Shaping a nanobody interface against a DUF5615 family PIN-like protein

The starting design was a nanobody of 122 residues that lay against helices of its target and reached along a strand with its CDR3 loop. The target was a DUF5615 family PIN-like protein from the Terrabacteria group, possibly just one domain of it.

Target sequence: MLRLLSDENFNGDIVRGLFLRQPDLDLVRVQDVGLRKVDDQAILDWAANNERILLTHDRATMPDFAYERLARGEQMAGLFVVNDRMPVRQVIDELLLLIDCSEQPEWKGVVLYLPL

Starting nanobody sequence: QVQLQESGGGLVQAGGSLRLSCAASGTIENVFLMGWYRQAPGKERELVAGISSSGRPYYADSVKGRFTISRDNAKNTVYLQMNSLKPEDTAVYYCAVRYIVRGRGSRLDPYWGQGTQVTVSS

Here is the predicted structure of the unmutated complex.
């Protein structure tokens, strides 16, 4: 089981669909943990400190912040960069594949792009 | 690099069973995931089931409880046991293996089999 964090702009239909398919999913949203309107680097720092893989649609800047973090020797539980033009059903299926078929430590320091 | 040999497809009546096999050879070290996809006429390819190297399975909602994925690591073979088949299961089924490609922008690149036809008549 993976421990996930979705950023503020992550598609809510994906989050709802994930919970419908897996009610026990360990996912929290940035807005639910008091991180509304917080910059990307603070979100990455919080995710690392709470050992959560970050879900984002931001392929323009979030990966660069993640790589800068890794270059400084800072920890990161993982970053899944989800193309915002993917069909929602495909995203849900691919994320559930990862949730069921991988372990949390396998993603440490990894930036993974979806679609798979 | 990797070669996938699929078998087990065919024609079956609704309610029946089939067992698909996918034998992997060639460069099979470091395979991260193996799985089955299907594509019905006029539809996009969709994920059916996956299995990790340690044997943890994933099932699409439409097949959960009816299909079982398993692997035999000694034979590098993945099986899909399909029970209680329905006409909507009719599709070409593709075996896939995925390697994690690490670096700047990690990926799980798929390698596809040639596909095997499953036809479920009512």
């Amino acid at each position: 089981m993976l421990r996930l964090l979705s950023d503020e702009n992550f598609n809510g239909d994906i989050v709802r669909g994930l919970f419908l398919r897996q009610p026990d999913l360990d996912l929290v949203r940035v807005q639910d943990v008091g991180l509304r309107k917080v910059d990307d680097q603070a979100i990455l720092d919080w995710a690392a400190n709470n050992e959560r893989i970050l879900l984002t649609h931001d392929r323009a800047t979030m990966p660069d912040f993640a790589y800068e973090r890794l270059a400084r020797g800072e920890q990161m539980a993982g970053l899944f960069v989800v193309n915002d033009r993917m069909p929602v059903r495909q995203v849900i299926d691919e994320l559930l594949l990862l949730i069921d078929c991988s372990e949390q430590p396998e993603w440490k320091g990894v930036v993974l792009y979806l679609p798979l | 690099q990797v070669q996938l040999q699929e078998s087990g497809g065919g024609l079956v009546q609704a309610g029946g069973s089939l067992r698909l096999s996918c034998a992997a050879s060639g460069t099979i070290e470091n395979v991260f995931l193996m799985g089955w996809y299907r594509q019905a006429p006029g539809k996009e390819r969709e994920l059916v089931a996956g299995i990790s190297s340690s044997g943890r399975p994933y099932y699409a909602d439409s097949v959960k409880g009816r299909f079982t994925i398993s692997r035999d690591n000694a034979k590098n073979t993945v099986y899909l046991q399909m029970n209680s088949l329905k006409p909507e299961d009719t599709a070409v089924y593709y075996c896939a293996v995925r390697y994690i490609v690490r670096g700047r922008g990690s990926r799980l690149d798929p390698y596809w089999g040639q596909g095997t036809q499953v036809t479920v008549s009512s």

Every structure and outcome here was computed, and none was checked by experiment. Residues are numbered sequentially along each chain, not by an antibody scheme.

In CDR2, the binder's Y58 lay across the target's L96, L97 and D100 and hydrogen bonded to R21 and D93, while the binder's R56 formed a salt bridge with the target's E103. In CDR1, F32 rested against the target's S102, E106 and W107. In CDR3, S106 paired backbone to backbone with the target's V111 and Y113. This design was the first incumbent, the best so far, against which variants were compared.

Y58E with L108W in the binder produced much looser predicted binding than the incumbent. The CDR3 tryptophan reached well beyond the leucine's contact with the target's L116, meeting L97, L98, W107, L112 and L114 and hydrogen bonding to E94. But the glutamate gave up the tyrosine's hydrogen bonds and its cover of the target's L96 and L97, and sat by the like-charged D100. The binder's R56 also lost its salt bridge. The CDR2 losses plausibly outweighed the new contacts.

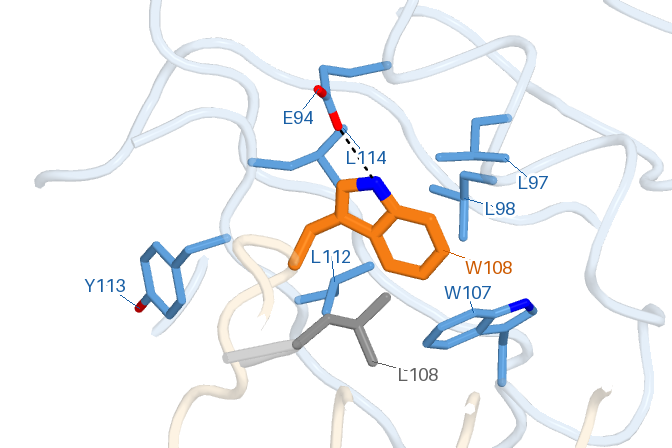
The binder's L108W change near the target's E94, L97, W107 and L112, with the old side chain gray, the new one orange and target residues blue. Dashes in these pictures mark polar contacts in a single prediction; only those that persist from model to model count as bonds in the text.

The F32R and R104I variant's modelled grip on the target was far looser than before. R32 made a salt bridge with the target's E106 but lacked the phenylalanine's contacts with S102 and W107. In CDR3, I104 lost the arginine's salt bridge to the target's D64 and only grazed Y67. The binder's S106 also lost its backbone bond to the target's Y113. Either change could have been responsible.

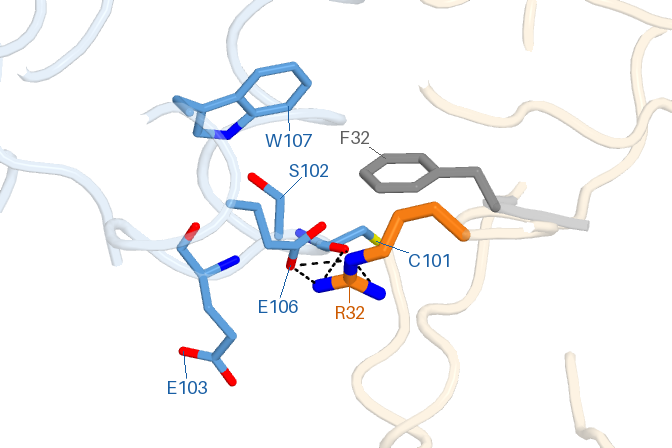
The binder's F32R change beside the target's C101, E106 and W107.

The L33Y and R56Y variant was built from the incumbent, and was predicted to be much the weaker binder. It could not be placed reliably on the target, leaving no new contacts to read. The binder's L33 had touched the target's L97, so a bulkier ring may have crowded that spot, and a tyrosine at 56 could not supply the charge that had paired with the target's E103.

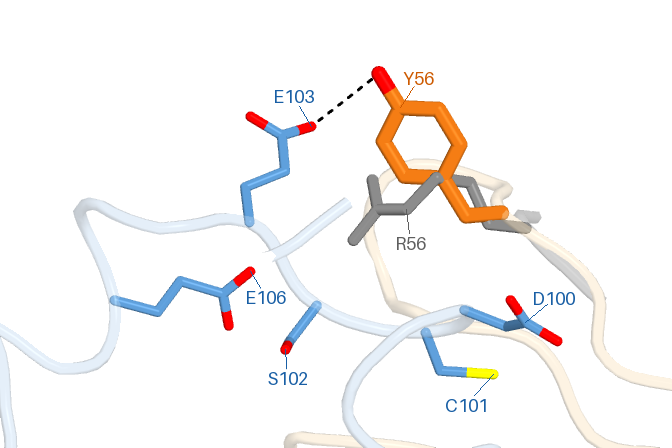
The binder's R56Y change near the target's S102 and E103.

Predicted affinity for the G50T and Y58P variant went down sharply. Again, no dependable pose emerged. Proline has neither the hydroxyl nor the broad ring of the binder's Y58, and it constrains the backbone. Threonine added bulk in CDR2 where glycine had just brushed the target's L97 and C101.

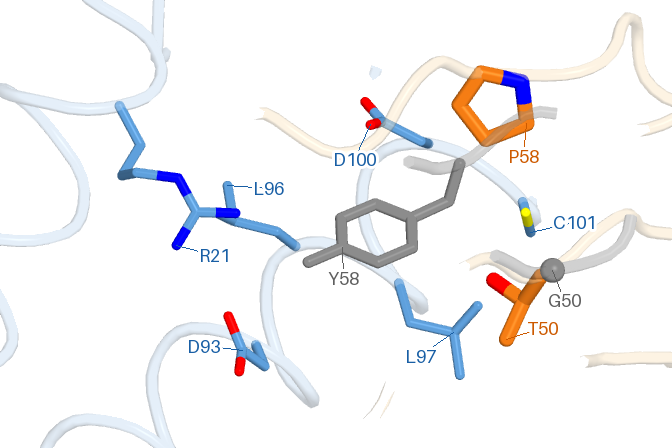
The binder's Y58P and G50T changes, laid onto the earlier pose, near the target's R21, D93, L97 and C101.

Per the model, S52V with R56K probably lowered affinity a great deal. Valine kept the serine's contact with the target's C101. Lysine also settled against C101 and, despite its positive charge, made no salt bridge to E103. The pose shifted, taking the binder's Y58 away from the target's R21 and L96 and bringing the binder's D61 near the like-charged D93. Conserving the charge had not conserved the interaction.

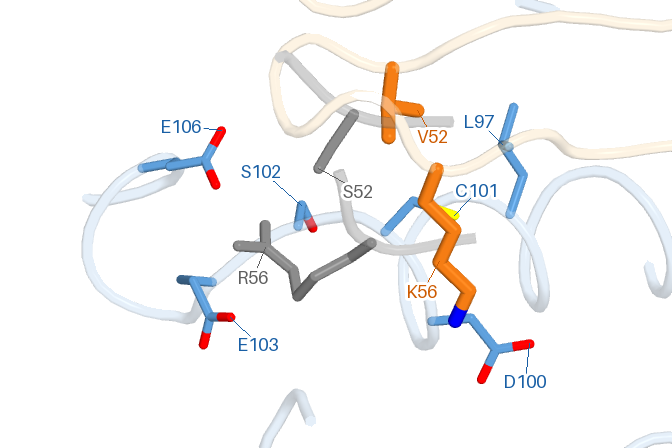
The binder's R56K and S52V changes near the target's C101, S102 and E103.

R104L and S106F in the binder's CDR3 gave far looser predicted binding than the incumbent, with no trustworthy placement. Leucine could not repeat the arginine's salt bridge to the target's D64. The serine had bonded to the target's V111 and Y113 through its backbone, and a large ring may have prevented so close an approach.

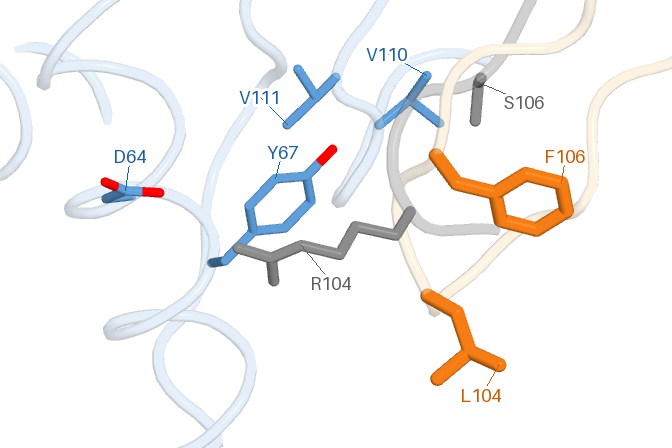
The binder's S106F and R104L changes near the target's D64, Y67, V110 and V111.

The computed grip of the E29D and P110D variant was looser than before. Neither position, in CDR1 and CDR3 respectively, touched the target consistently before or after. Even so, the binder's F32 traded the target's E106 for L97, L98 and C101, while the binder's L33 lost L97 and its Y58 lost the bond to R21. The effect was presumably indirect, perhaps through loop shape or added negative charge.

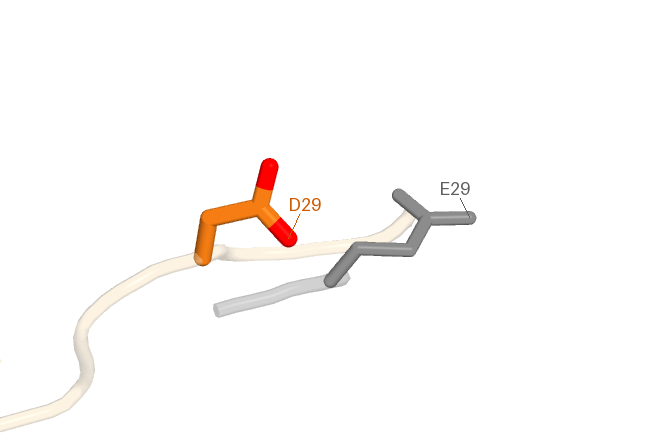
The binder's E29D change, with the old binder laid onto the new pose and no target residue close enough to draw.

The S52A and R56L variant, made from the incumbent, was modelled as the weaker binder. Alanine still touched the target's C101, as serine had. Leucine met C101 too, but gave up the arginine's contact with S102 and its salt bridge with E103. That lost pairing seemed the likelier cause, since an acidic loop residue suits a long, positive partner.

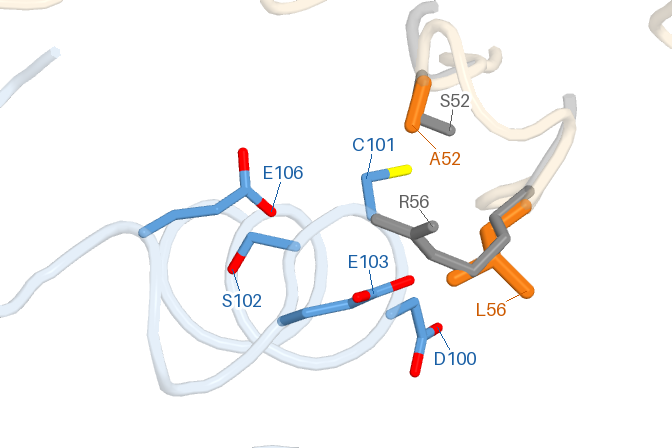
The binder's R56L and S52A changes near the target's C101, S102 and E103.

Predicted affinity for the R98F and G105P variant went up. In CDR3, F98 kept the arginine's contact with the target's L116, now matching one nonpolar side chain with another. P105 replaced the glycine's backbone hydrogen bond to the target's Y67 with packing against Y67 and V111, and may have stiffened the loop. The pose shifted: the binder's framework Y37 gained a hydrogen bond to the target's E94, and its S106 a backbone bond to G109, while its R104 left D64 and Y67. The credit could not be divided, and both changes were carried forward in the new incumbent.

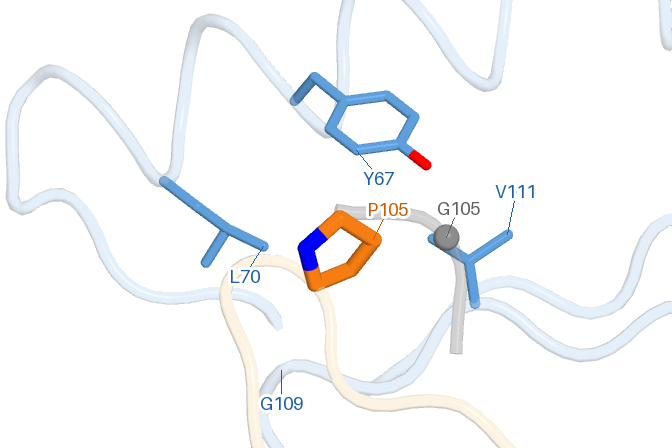
The binder's G105P change near the target's Y67, L70, G109 and V111, with the old binder laid onto the new pose.

According to the model, F32L with G50S probably cut affinity severely. No convincing pose was found. Leucine offered less surface than phenylalanine to the target's S102, E106 and W107, and serine put a polar side chain where glycine had lain near L97 and C101. This variant alone could not distinguish the two.

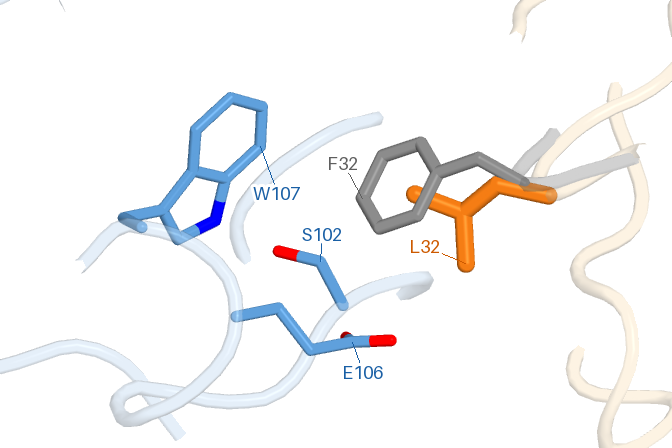
The binder's F32L change, laid onto the earlier pose, beside the target's S102, E106 and W107.

F32H and P105Y in the binder produced predicted binding roughly equivalent to the incumbent's. Histidine retained the phenylalanine's contacts with the target's E106 and W107, dropped S102 and added a hydrogen bond to E106. Tyrosine kept the proline's contact with the target's Y67 but not V111. The binder's R102 gained bonds to the target's backbone while its S106 lost the one to G109. Gains and losses apparently balanced, and the incumbent stayed.

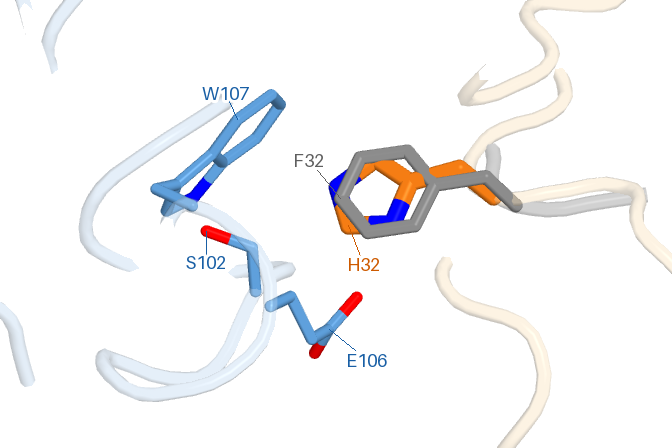
The binder's F32H change beside the target's S102, E106 and W107.

The F32L and R104I variant's predicted grip was tighter than before. Leucine preserved the phenylalanine's contacts with the target's S102, E106 and W107. The binder's R104, already without its salt bridge, had been touching the target's L70, and isoleucine lay against both L70 and Y67, a suitably nonpolar patch. Both changes were carried forward in the new incumbent.

Each had appeared in a much weaker variant. Since F32L was accommodated here on the same background, G50S became the likely cause of that earlier drop. R104I had previously been paired with F32R, and in a design where the arginine still had a salt bridge to lose.

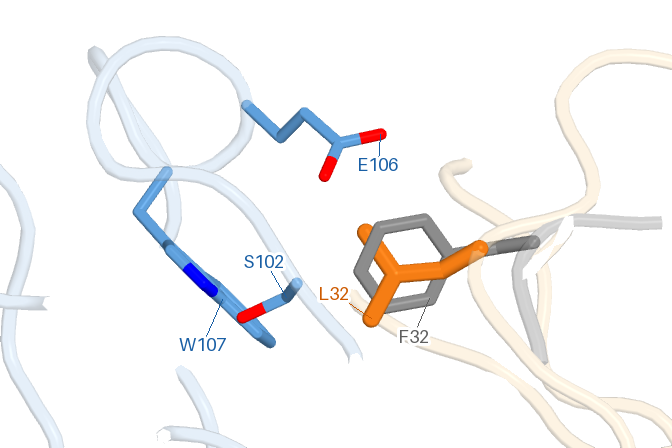
The binder's F32L change next to the target's S102, E106 and W107.

The E29P and F98H variant was built from that incumbent and was predicted to be neither clearly stronger nor weaker. The binder's position 29 still had no lasting contact, and histidine touched the target's L116 just as phenylalanine had. The binder's Y37 lost its bond to the target's E94, while its L47 gained contact with E94 and its I104 with A71. These modest exchanges left the incumbent in place.

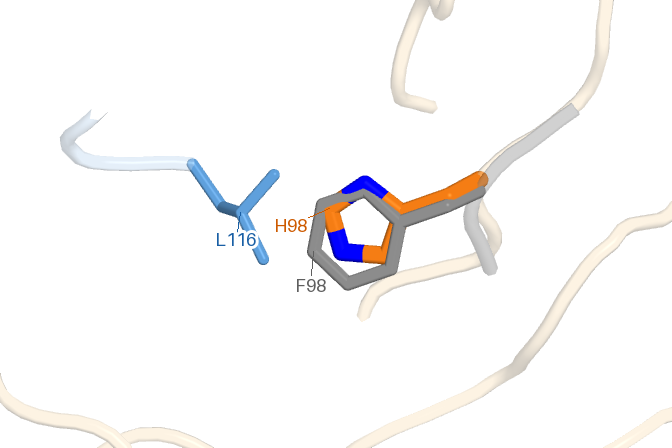
The binder's F98H change beside the target's L116.

Computed affinity for the G50D and Y58F variant fell steeply. The nanobody adopted a different pose, with D50 forming a salt bridge to the target's R72 and F58 leaning on that same residue. Phenylalanine lacks the hydroxyl that had bonded to the target's R21 and D93, and aspartate would have placed a charge beside L97 and C101. Either might have dislodged the original arrangement.

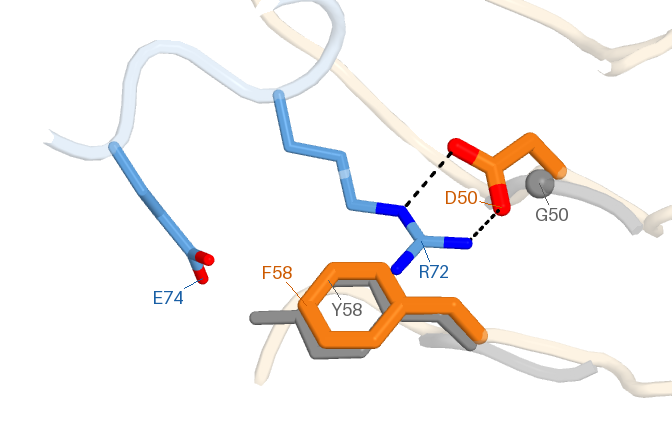
The binder's Y58F and G50D changes near the target's R72 and E74, with the old binder laid onto the new pose.

Per the model, S52D with F98R probably lowered affinity greatly, and the pose was left uncertain. Arginine at 98 had sat against the target's L116 in the starting design, so suspicion fell more on the aspartate. It replaced a small neutral contact to the target's C101 with a negative charge near the acidic D100 and E103. Undoing R98F may also have contributed.

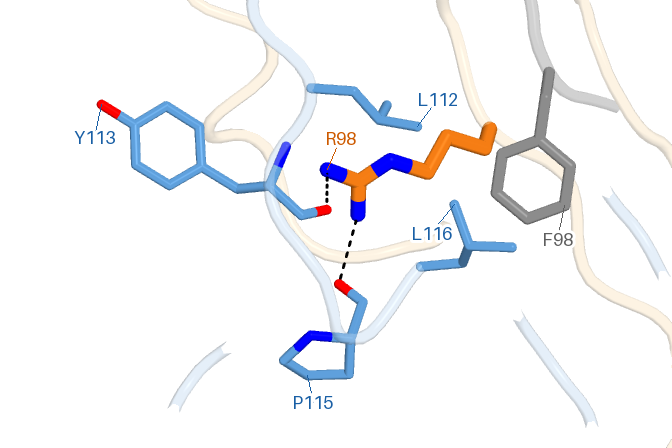
The binder's F98R change near the target's L112, P115 and L116.

L32Y and Y58L in the binder produced much looser predicted binding than the incumbent. Y32 touched only the target's E106, losing the leucine's contacts with S102 and W107. L58 still covered the target's L96, L97 and D100 but could not hydrogen bond to R21 or D93, suggesting that nonpolar cover alone was insufficient, although the two changes were not separated.

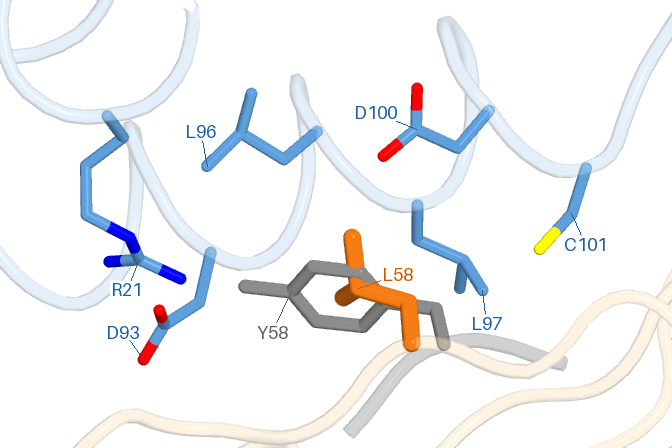
The binder's Y58L change near the target's R21, D93, L96, L97 and D100.

The best design overall carried F32L, R98F, R104I and G105P. Its interface was modelled with confidence, and it was predicted to bind far better than the starting design.

Final nanobody sequence: QVQLQESGGGLVQAGGSLRLSCAASGTIENVLLMGWYRQAPGKERELVAGISSSGRPYYADSVKGRFTISRDNAKNTVYLQMNSLKPEDTAVYYCAVFYIVRGIPSRLDPYWGQGTQVTVSS

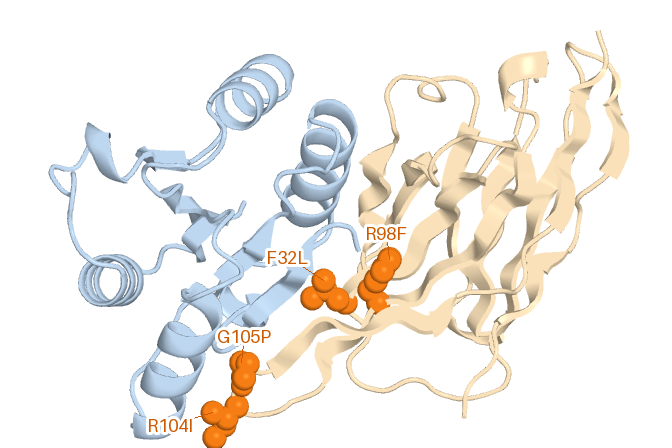
The whole final complex, with the target pale blue, the binder pale orange and the side chains that differ from the start as orange spheres.

What the predictions favored for this target, bearing in mind that changes always came in pairs, began with an intact CDR2. They favored tyrosine at binder position 58, covering the target's L96, L97 and D100 while bonding to R21 and D93, and arginine at 56, reaching E103. Every variant replacing either fared worse, as did those that changed glycine 50 or serine 52. From the framework, the binder's Y37 and D61 supplied polar partners for the target's E94 and R21.

At binder position 32, the predictions favored a side chain that kept contact with the target's W107, as leucine, phenylalanine and histidine did and arginine and tyrosine did not. In CDR3, they favored a ring at 98 against the target's L116, isoleucine at 104 against Y67 and L70, proline at 105 against V111, and a small serine at 106, whose backbone paired with G109 and V111. They argued against adding acidic residues to CDR2, crowding the small positions, or trading CDR2's hydrogen bonds and salt bridge for contacts elsewhere.